# Substitutions in a minibinder against a CBS domain-containing protein

The binder covers a mostly helical surface of a CBS domain-containing protein, where valines, alanines and other nonpolar residues lie alongside threonines, asparagines and a glutamine. It is a 72-residue minibinder that meets this surface with two helices and a loop.

Target sequence: MATETTVRIEDIMSTPLETISADETVKAAATQMQAQNINGIFVPGAEAGIITTTDIVDAVASGKDLSSATVGDVMTSPVERVTTSLELGEAAAMMTTYDIKHLPVIDEHQDYVGMVSSTDITQALS

Starting binder: SARRREAAAQLLAAAFEELFLDVRVQPIPTDDLGGFDVEMELLNGGTEEEKESYLRFFRQQLKDELEHVDRQ

Backbone model:
């Protein structure tokens, strides 16, 4: 009984990391979200972001024309990111404290390798 | 409140129809606790599997938006 395994986000995170360019249309992002049944997509770039269904709803509520809107126009940026060694409980605490639902994950080489969502955490705890 | 939940559901439906031009969706309040049935139609010859995929996605987003509203 002396050994325990601590659950780390690398053990539960979504891989491979799904991405979309900031230059793509919001409709392209929505199509990808629907096809993969996800509600957030990582947006790589000099200042990385995440586009979520909530971002899209907020854009519609504010009167933005989605026919030509780009991912960069509506995404959340900048984003918090975490390392592969972060523990599940620490990720849950960050999400609650900062009211965020997605955390991009980097490895020791600073490469993005996945994303952990609040859904991933909920499923891991069930 | 039931009023805020219904407003959020209708806004999500409007956004959904703008994003997916061949999809029509209507959330319908079902009880005093603010639950919803969801009616959906594919206008352009989609399969039942396609319809189910859109419906599943919409229901998940609706759940997330209602939880967001409830925390306000």

All structures and changes in binding described here are computed, and none is measured. Each candidate is built on and compared with the baseline, the best design so far. Substitutions are always in the binder.

## Glutamate 18 to tryptophan, leucine 19 to tyrosine

In the first helix, Glu18 touches target Leu66 and lies near the like-charged Asp65. Binder Leu19 nestles among target Val26, Lys27, Ala30, Ile56 and Leu66. The candidate comes out far behind in the prediction, with no reliable placement on the target. Two large rings may crowd the site, though their effects cannot be separated.

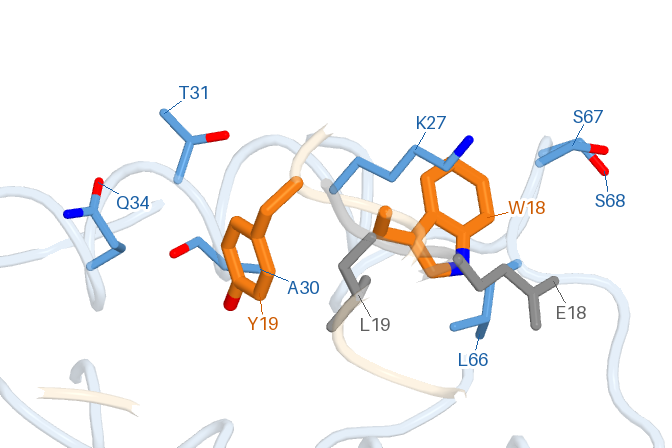
Glutamate 18 to tryptophan and leucine 19 to tyrosine, overlaid on the baseline pose near target Lys27, Ala30 and Leu66, with old side chains gray, new ones orange and the target blue. In every panel, a dashed line is a polar contact in that particular model; the discussion ignores those that don't recur across predictions.

## Phenylalanine 20 to asparagine, arginine 71 to tryptophan

The loop residue Phe20 rests on target Ala30 and Gln34, while Arg71, in the binder's second helix, sits near the like-charged target Lys101. These substitutions are expected to hurt badly. No dependable binding arrangement emerges, perhaps because asparagine cannot cover the same surface as a ring, although the tryptophan may contribute.

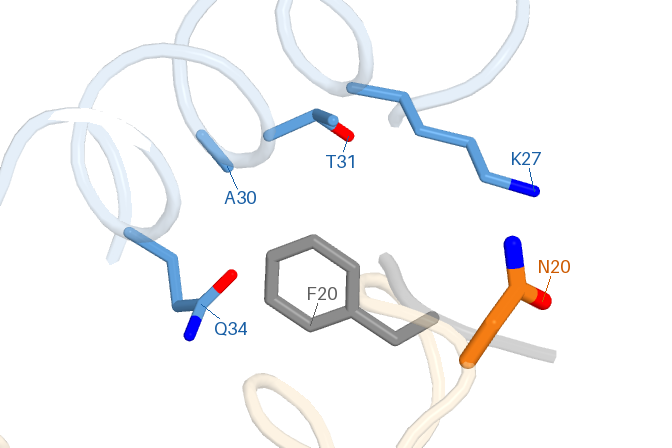
Phenylalanine 20 to asparagine, beside target Ala30 and Gln34.

## Tyrosine 54 to arginine

Tyr54, in the second helix, lies against target Gln34. The prediction is about level with the baseline. Arginine only grazes Gln34, binder Phe20 and Ser53 lose their contacts with that residue, and binder Ala15 leaves target Val60. The contacts do not explain why these losses cost so little.

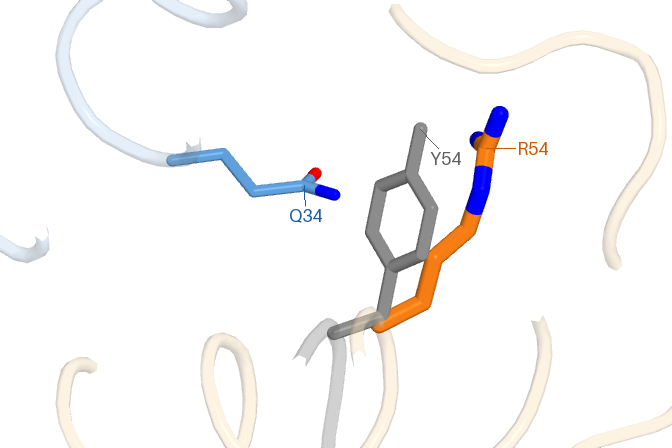
Tyrosine 54 to arginine, beside target Gln34.

## Alanine 15 to arginine, glutamate 65 to arginine

Ala15, in the first helix, touches target Val60, and binder Glu65, in the second, hydrogen-bonds to target Thr54. In the prediction this pair falls far behind, and the binder's position becomes uncertain. Long, positively charged side chains may fit poorly beside the target's valines, but neither is tested alone.

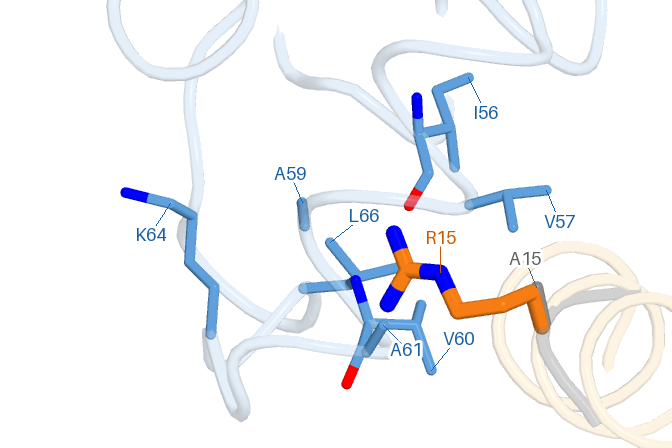
Alanine 15 to arginine, overlaid on the baseline pose near target Val57 and Val60.

## Serine 53 to asparagine, tyrosine 54 to asparagine

Both second-helix residues meet target Gln34, Ser53 through a hydrogen bond and Tyr54 through packing. Predicted binding is essentially unchanged, so the baseline stays. Asn53 makes no lasting contact, but Asn54 now hydrogen-bonds to Gln34, which may compensate. Elsewhere, some contacts form and others disappear.

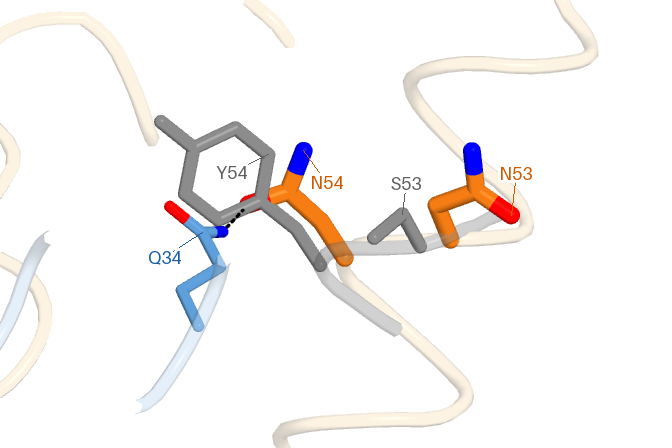
Serine 53 and tyrosine 54 each to asparagine, beside target Gln34.

## Phenylalanine 57 to valine

From the second helix, Phe57 presses against target Met33 and Gln34. The substitution is expected to hurt severely. The binder has no trustworthy placement, suggesting that short, branched valine cannot fill the space the ring occupies.

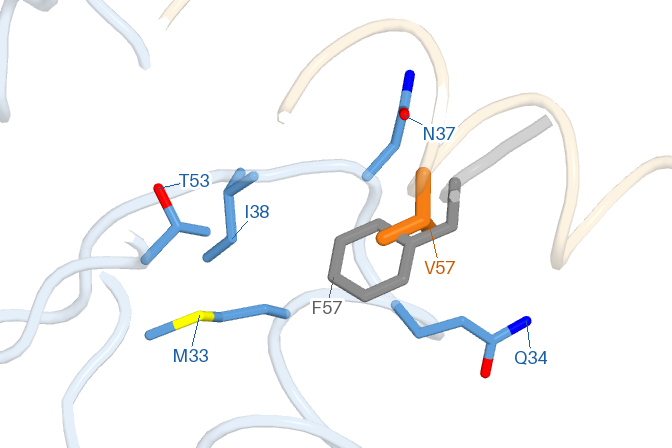
Phenylalanine 57 to valine, near target Met33, Gln34 and Thr53.

## Leucine 11 to alanine

Leu11, in the first helix, contacts target Val57 and Ala61. This candidate comes out behind in the prediction. Alanine keeps no steady contact, probably because its methyl group cannot reach that nonpolar patch.

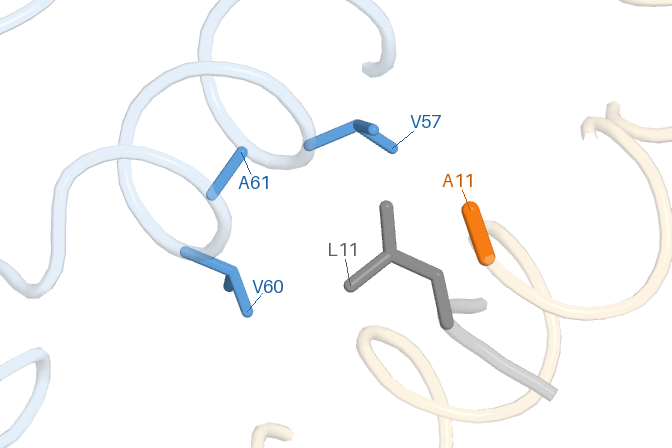
Leucine 11 to alanine, near target Val57, Val60 and Ala61.

## Leucine 19 to arginine

Leu19 occupies the largely nonpolar site around target Val26, Ala30, Ile56 and Leu66. The prediction puts arginine far behind, without a credible bound arrangement. Burying a charge here is likely costly, and the earlier tyrosine candidate hints that shape matters too.

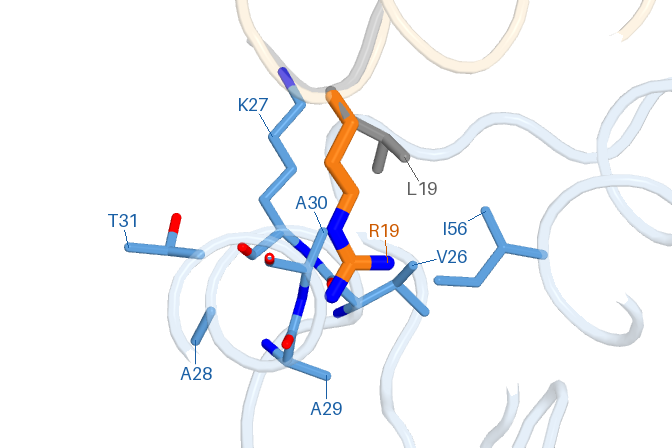
Leucine 19 to arginine, overlaid on the baseline pose near target Val26, Lys27 and Ala30.

## Phenylalanine 57 to methionine, arginine 71 to tryptophan

Phe57 leans on target Met33 and Gln34, and binder Arg71 is close to target Lys101. Together the substitutions are expected to hurt, and the binder cannot be placed with confidence. Flexible methionine may be a poor stand-in for a flat ring, though the tryptophan's share is unknown.

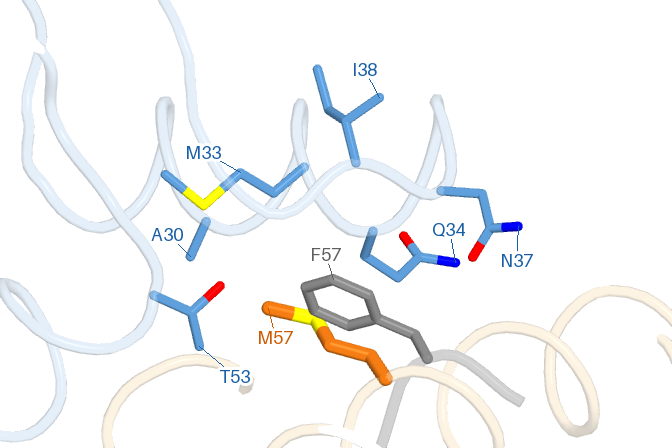
Phenylalanine 57 to methionine, near target Ala30, Met33 and Gln34.

## Alanine 15 to methionine

Ala15 contacts target Val60. The candidate draws roughly level in the prediction, leaving the starting design as the baseline. Methionine reaches target Ile56 and Val57 as well as Val60, so there appears to be room for a longer nonpolar side chain, but no clear reward.

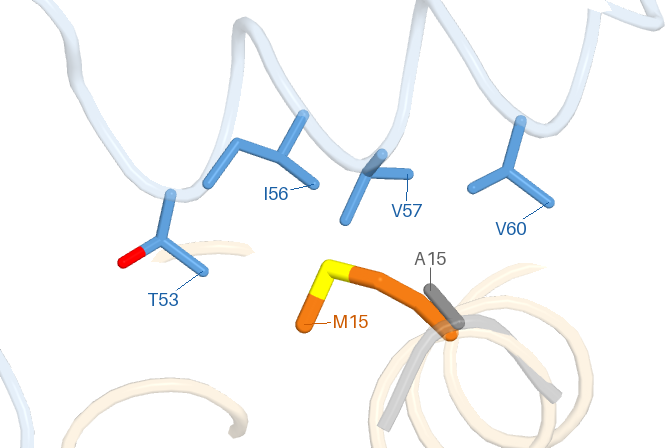
Alanine 15 to methionine, near target Ile56, Val57 and Val60.

## Glutamine 61 to leucine, aspartate 64 to glutamate

In the second helix, Gln61 touches target Asn39 and Thr53, hydrogen-bonding to the latter, while binder Asp64 hydrogen-bonds to Asn39. The pair comes out ahead in the prediction and becomes the baseline.

Leu61 sits against target Thr53 and Val57. Binder Glu64 touches Thr53 and hydrogen-bonds to target Thr53 and Thr54, including the Thr54 backbone. The binder shifts: its Phe57 gains target Ala30 and Thr53, and its Ser53 bonds to the target Gln34 backbone, while its Leu11 leaves target Val57 and Ala61 and its Leu19 leaves target Ile56. Leucine's nonpolar surface and glutamate's longer reach may both contribute.

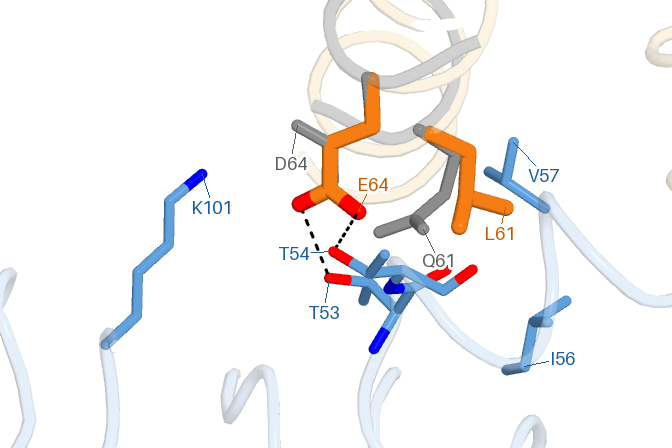
Glutamine 61 to leucine and aspartate 64 to glutamate, with the old binder overlaid on the new pose, near target Thr53, Thr54 and Val57.

## Tyrosine 54 to phenylalanine, glutamate 65 to valine

Tyr54 rests on target Gln34, and binder Glu65 now lies against target Val57. These substitutions are expected to help greatly, and both are carried forward. Phe54 and Val65 keep the same partners, so the contacts alone do not explain the gain. Removing a hydroxyl and a charge may make the interface easier to bury away from water, but neither change is isolated.

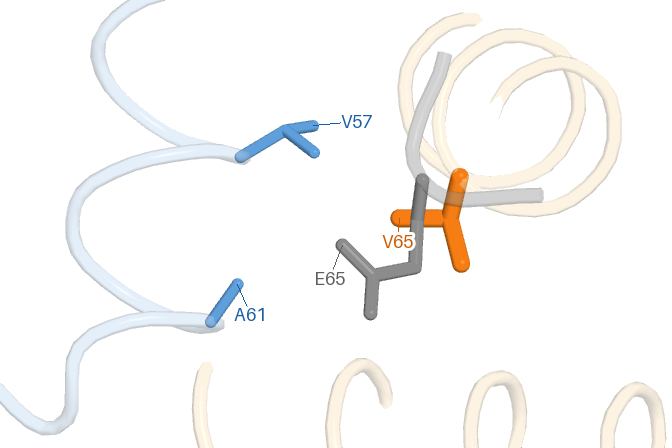
Glutamate 65 to valine, near target Val57 and Ala61.

## Phenylalanine 54 to serine, phenylalanine 57 to arginine

Both rings touch target Gln34, and Phe57 also meets target Ala30, Met33 and Thr53. The candidate lands far behind in the prediction, with no reliable position on the target. Losing the ring at 57 is a plausible cause, given the valine result there, although serine may add to the damage.

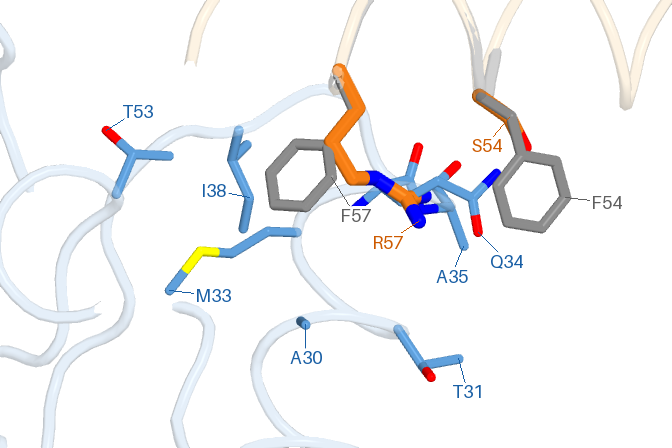
Phenylalanine 54 to serine and phenylalanine 57 to arginine, overlaid on the baseline pose near target Met33 and Gln34.

## Phenylalanine 20 to glutamine, arginine 56 to asparagine

Phe20 covers target Ala30, Thr31 and Gln34, while binder Arg56, in the second helix, touches target Asn37. The pair is expected to hurt considerably.

Gln20 instead contacts target Lys27, making a backbone hydrogen bond, and binder Asn56 only brushes Asn37. Binder Leu11 and Glu18 gain contacts, but Leu19 loses target Lys27 and Leu66, and binder Ser53 loses a hydrogen bond to Gln34. Both candidates with an amide at position 20 fare poorly, suggesting that the ring matters, though each carries another substitution.

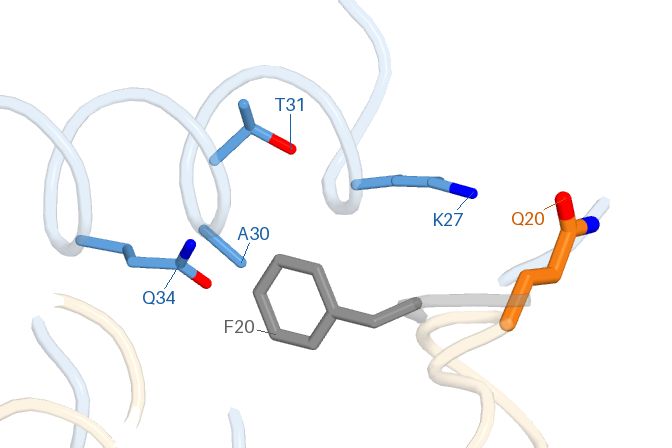
Phenylalanine 20 to glutamine, near target Lys27, Ala30, Thr31 and Gln34.

## Serine 53 to histidine

Ser53 hydrogen-bonds to both the side chain and the backbone of target Gln34. Histidine comes out far behind in the prediction. It makes neither bond and merely skims target Gln34 and Ala35. Earlier candidates lose the serine's side-chain bond to Gln34 at little cost, so histidine's bulk, or a greater reliance on serine in the shifted pose, may be responsible.

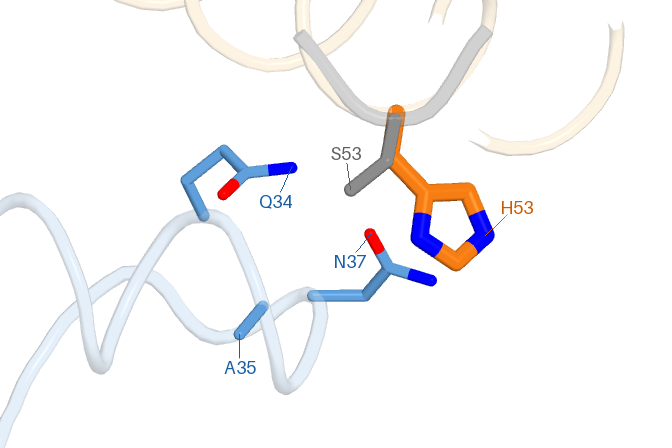
Serine 53 to histidine, near target Gln34, Ala35 and Asn37.

## Phenylalanine 54 to glycine, arginine 56 to tyrosine

Phe54 lies against target Gln34, and binder Arg56 against target Asn37. The prediction leaves this candidate far behind, its placement unresolved. Since position 54 tolerates arginine and asparagine in the starting design, glycine's tendency to loosen helices may matter more than the missing ring. The tyrosine could also interfere.

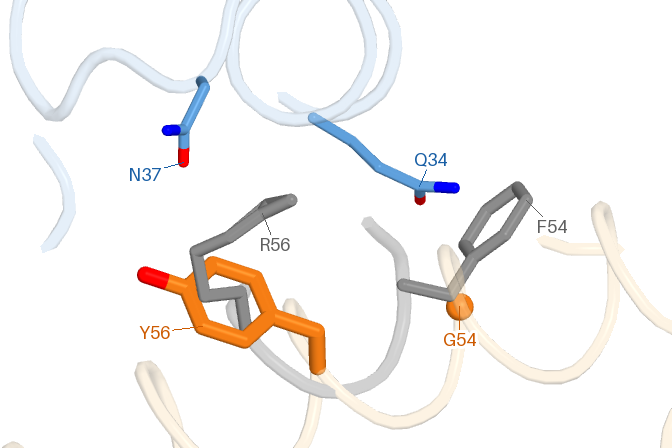
Phenylalanine 54 to glycine and arginine 56 to tyrosine, near target Gln34 and Asn37.

## Valine 65 to methionine

Val65 touches target Val57. Methionine is expected to help, and it is kept. It retains that contact and extends to target Val60 and Ala61, probably because a longer, flexible side chain can spread across the nonpolar patch.

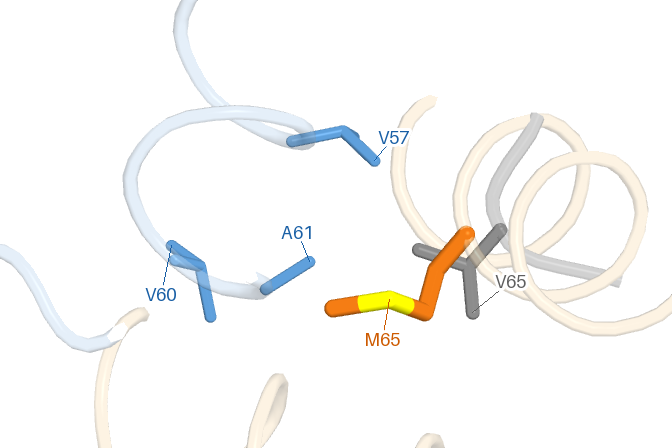
Valine 65 to methionine, near target Val57, Val60 and Ala61.

## The resulting design and what the target wants

Best design overall: SARRREAAAQLLAAAFEELFLDVRVQPIPTDDLGGFDVEMELLNGGTEEEKESFLRFFRQLLKEMLEHVDRQ

This design carries tyrosine 54 to phenylalanine, glutamine 61 to leucine, aspartate 64 to glutamate and glutamate 65 to methionine. It comes out far ahead of the start in the prediction, with a confidently modelled interface.

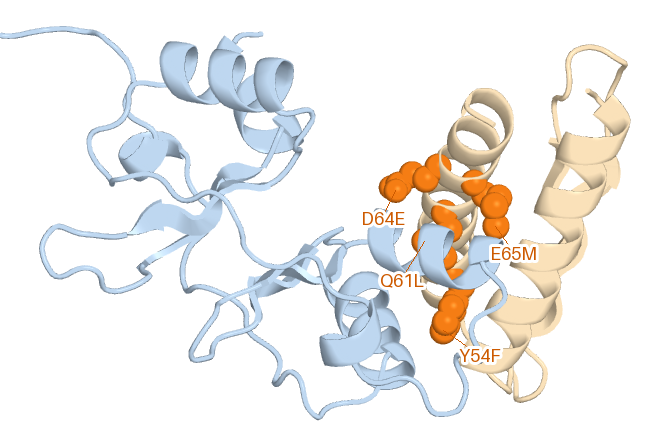
The final complex, with the target pale blue, the binder pale orange and side chains that differ from the start as orange spheres.

The predictions favor a nonpolar core on the binder: leucine at 19 against target Val26, Lys27, Ala30 and Leu66, and phenylalanines at 20 and 57 around target Ala30 and Gln34. Phenylalanine also suits the more tolerant position 54. Over the target's Val57, Val60 and Ala61 patch, they favor leucines at 11 and 61 and methionine at 65, with alanine sufficient at 15. The favored polar contacts come from a small serine at 53, bonding to target Gln34, and glutamate at 64, reaching target Thr53 and Thr54.

Single substitutions argue against arginine at 19, valine at 57, histidine at 53 and, in the starting pose, alanine at 11. Paired substitutions add less certain warnings against amides at 20, arginine at 15 or 65, large rings at 18 or 19, and glycine at 54.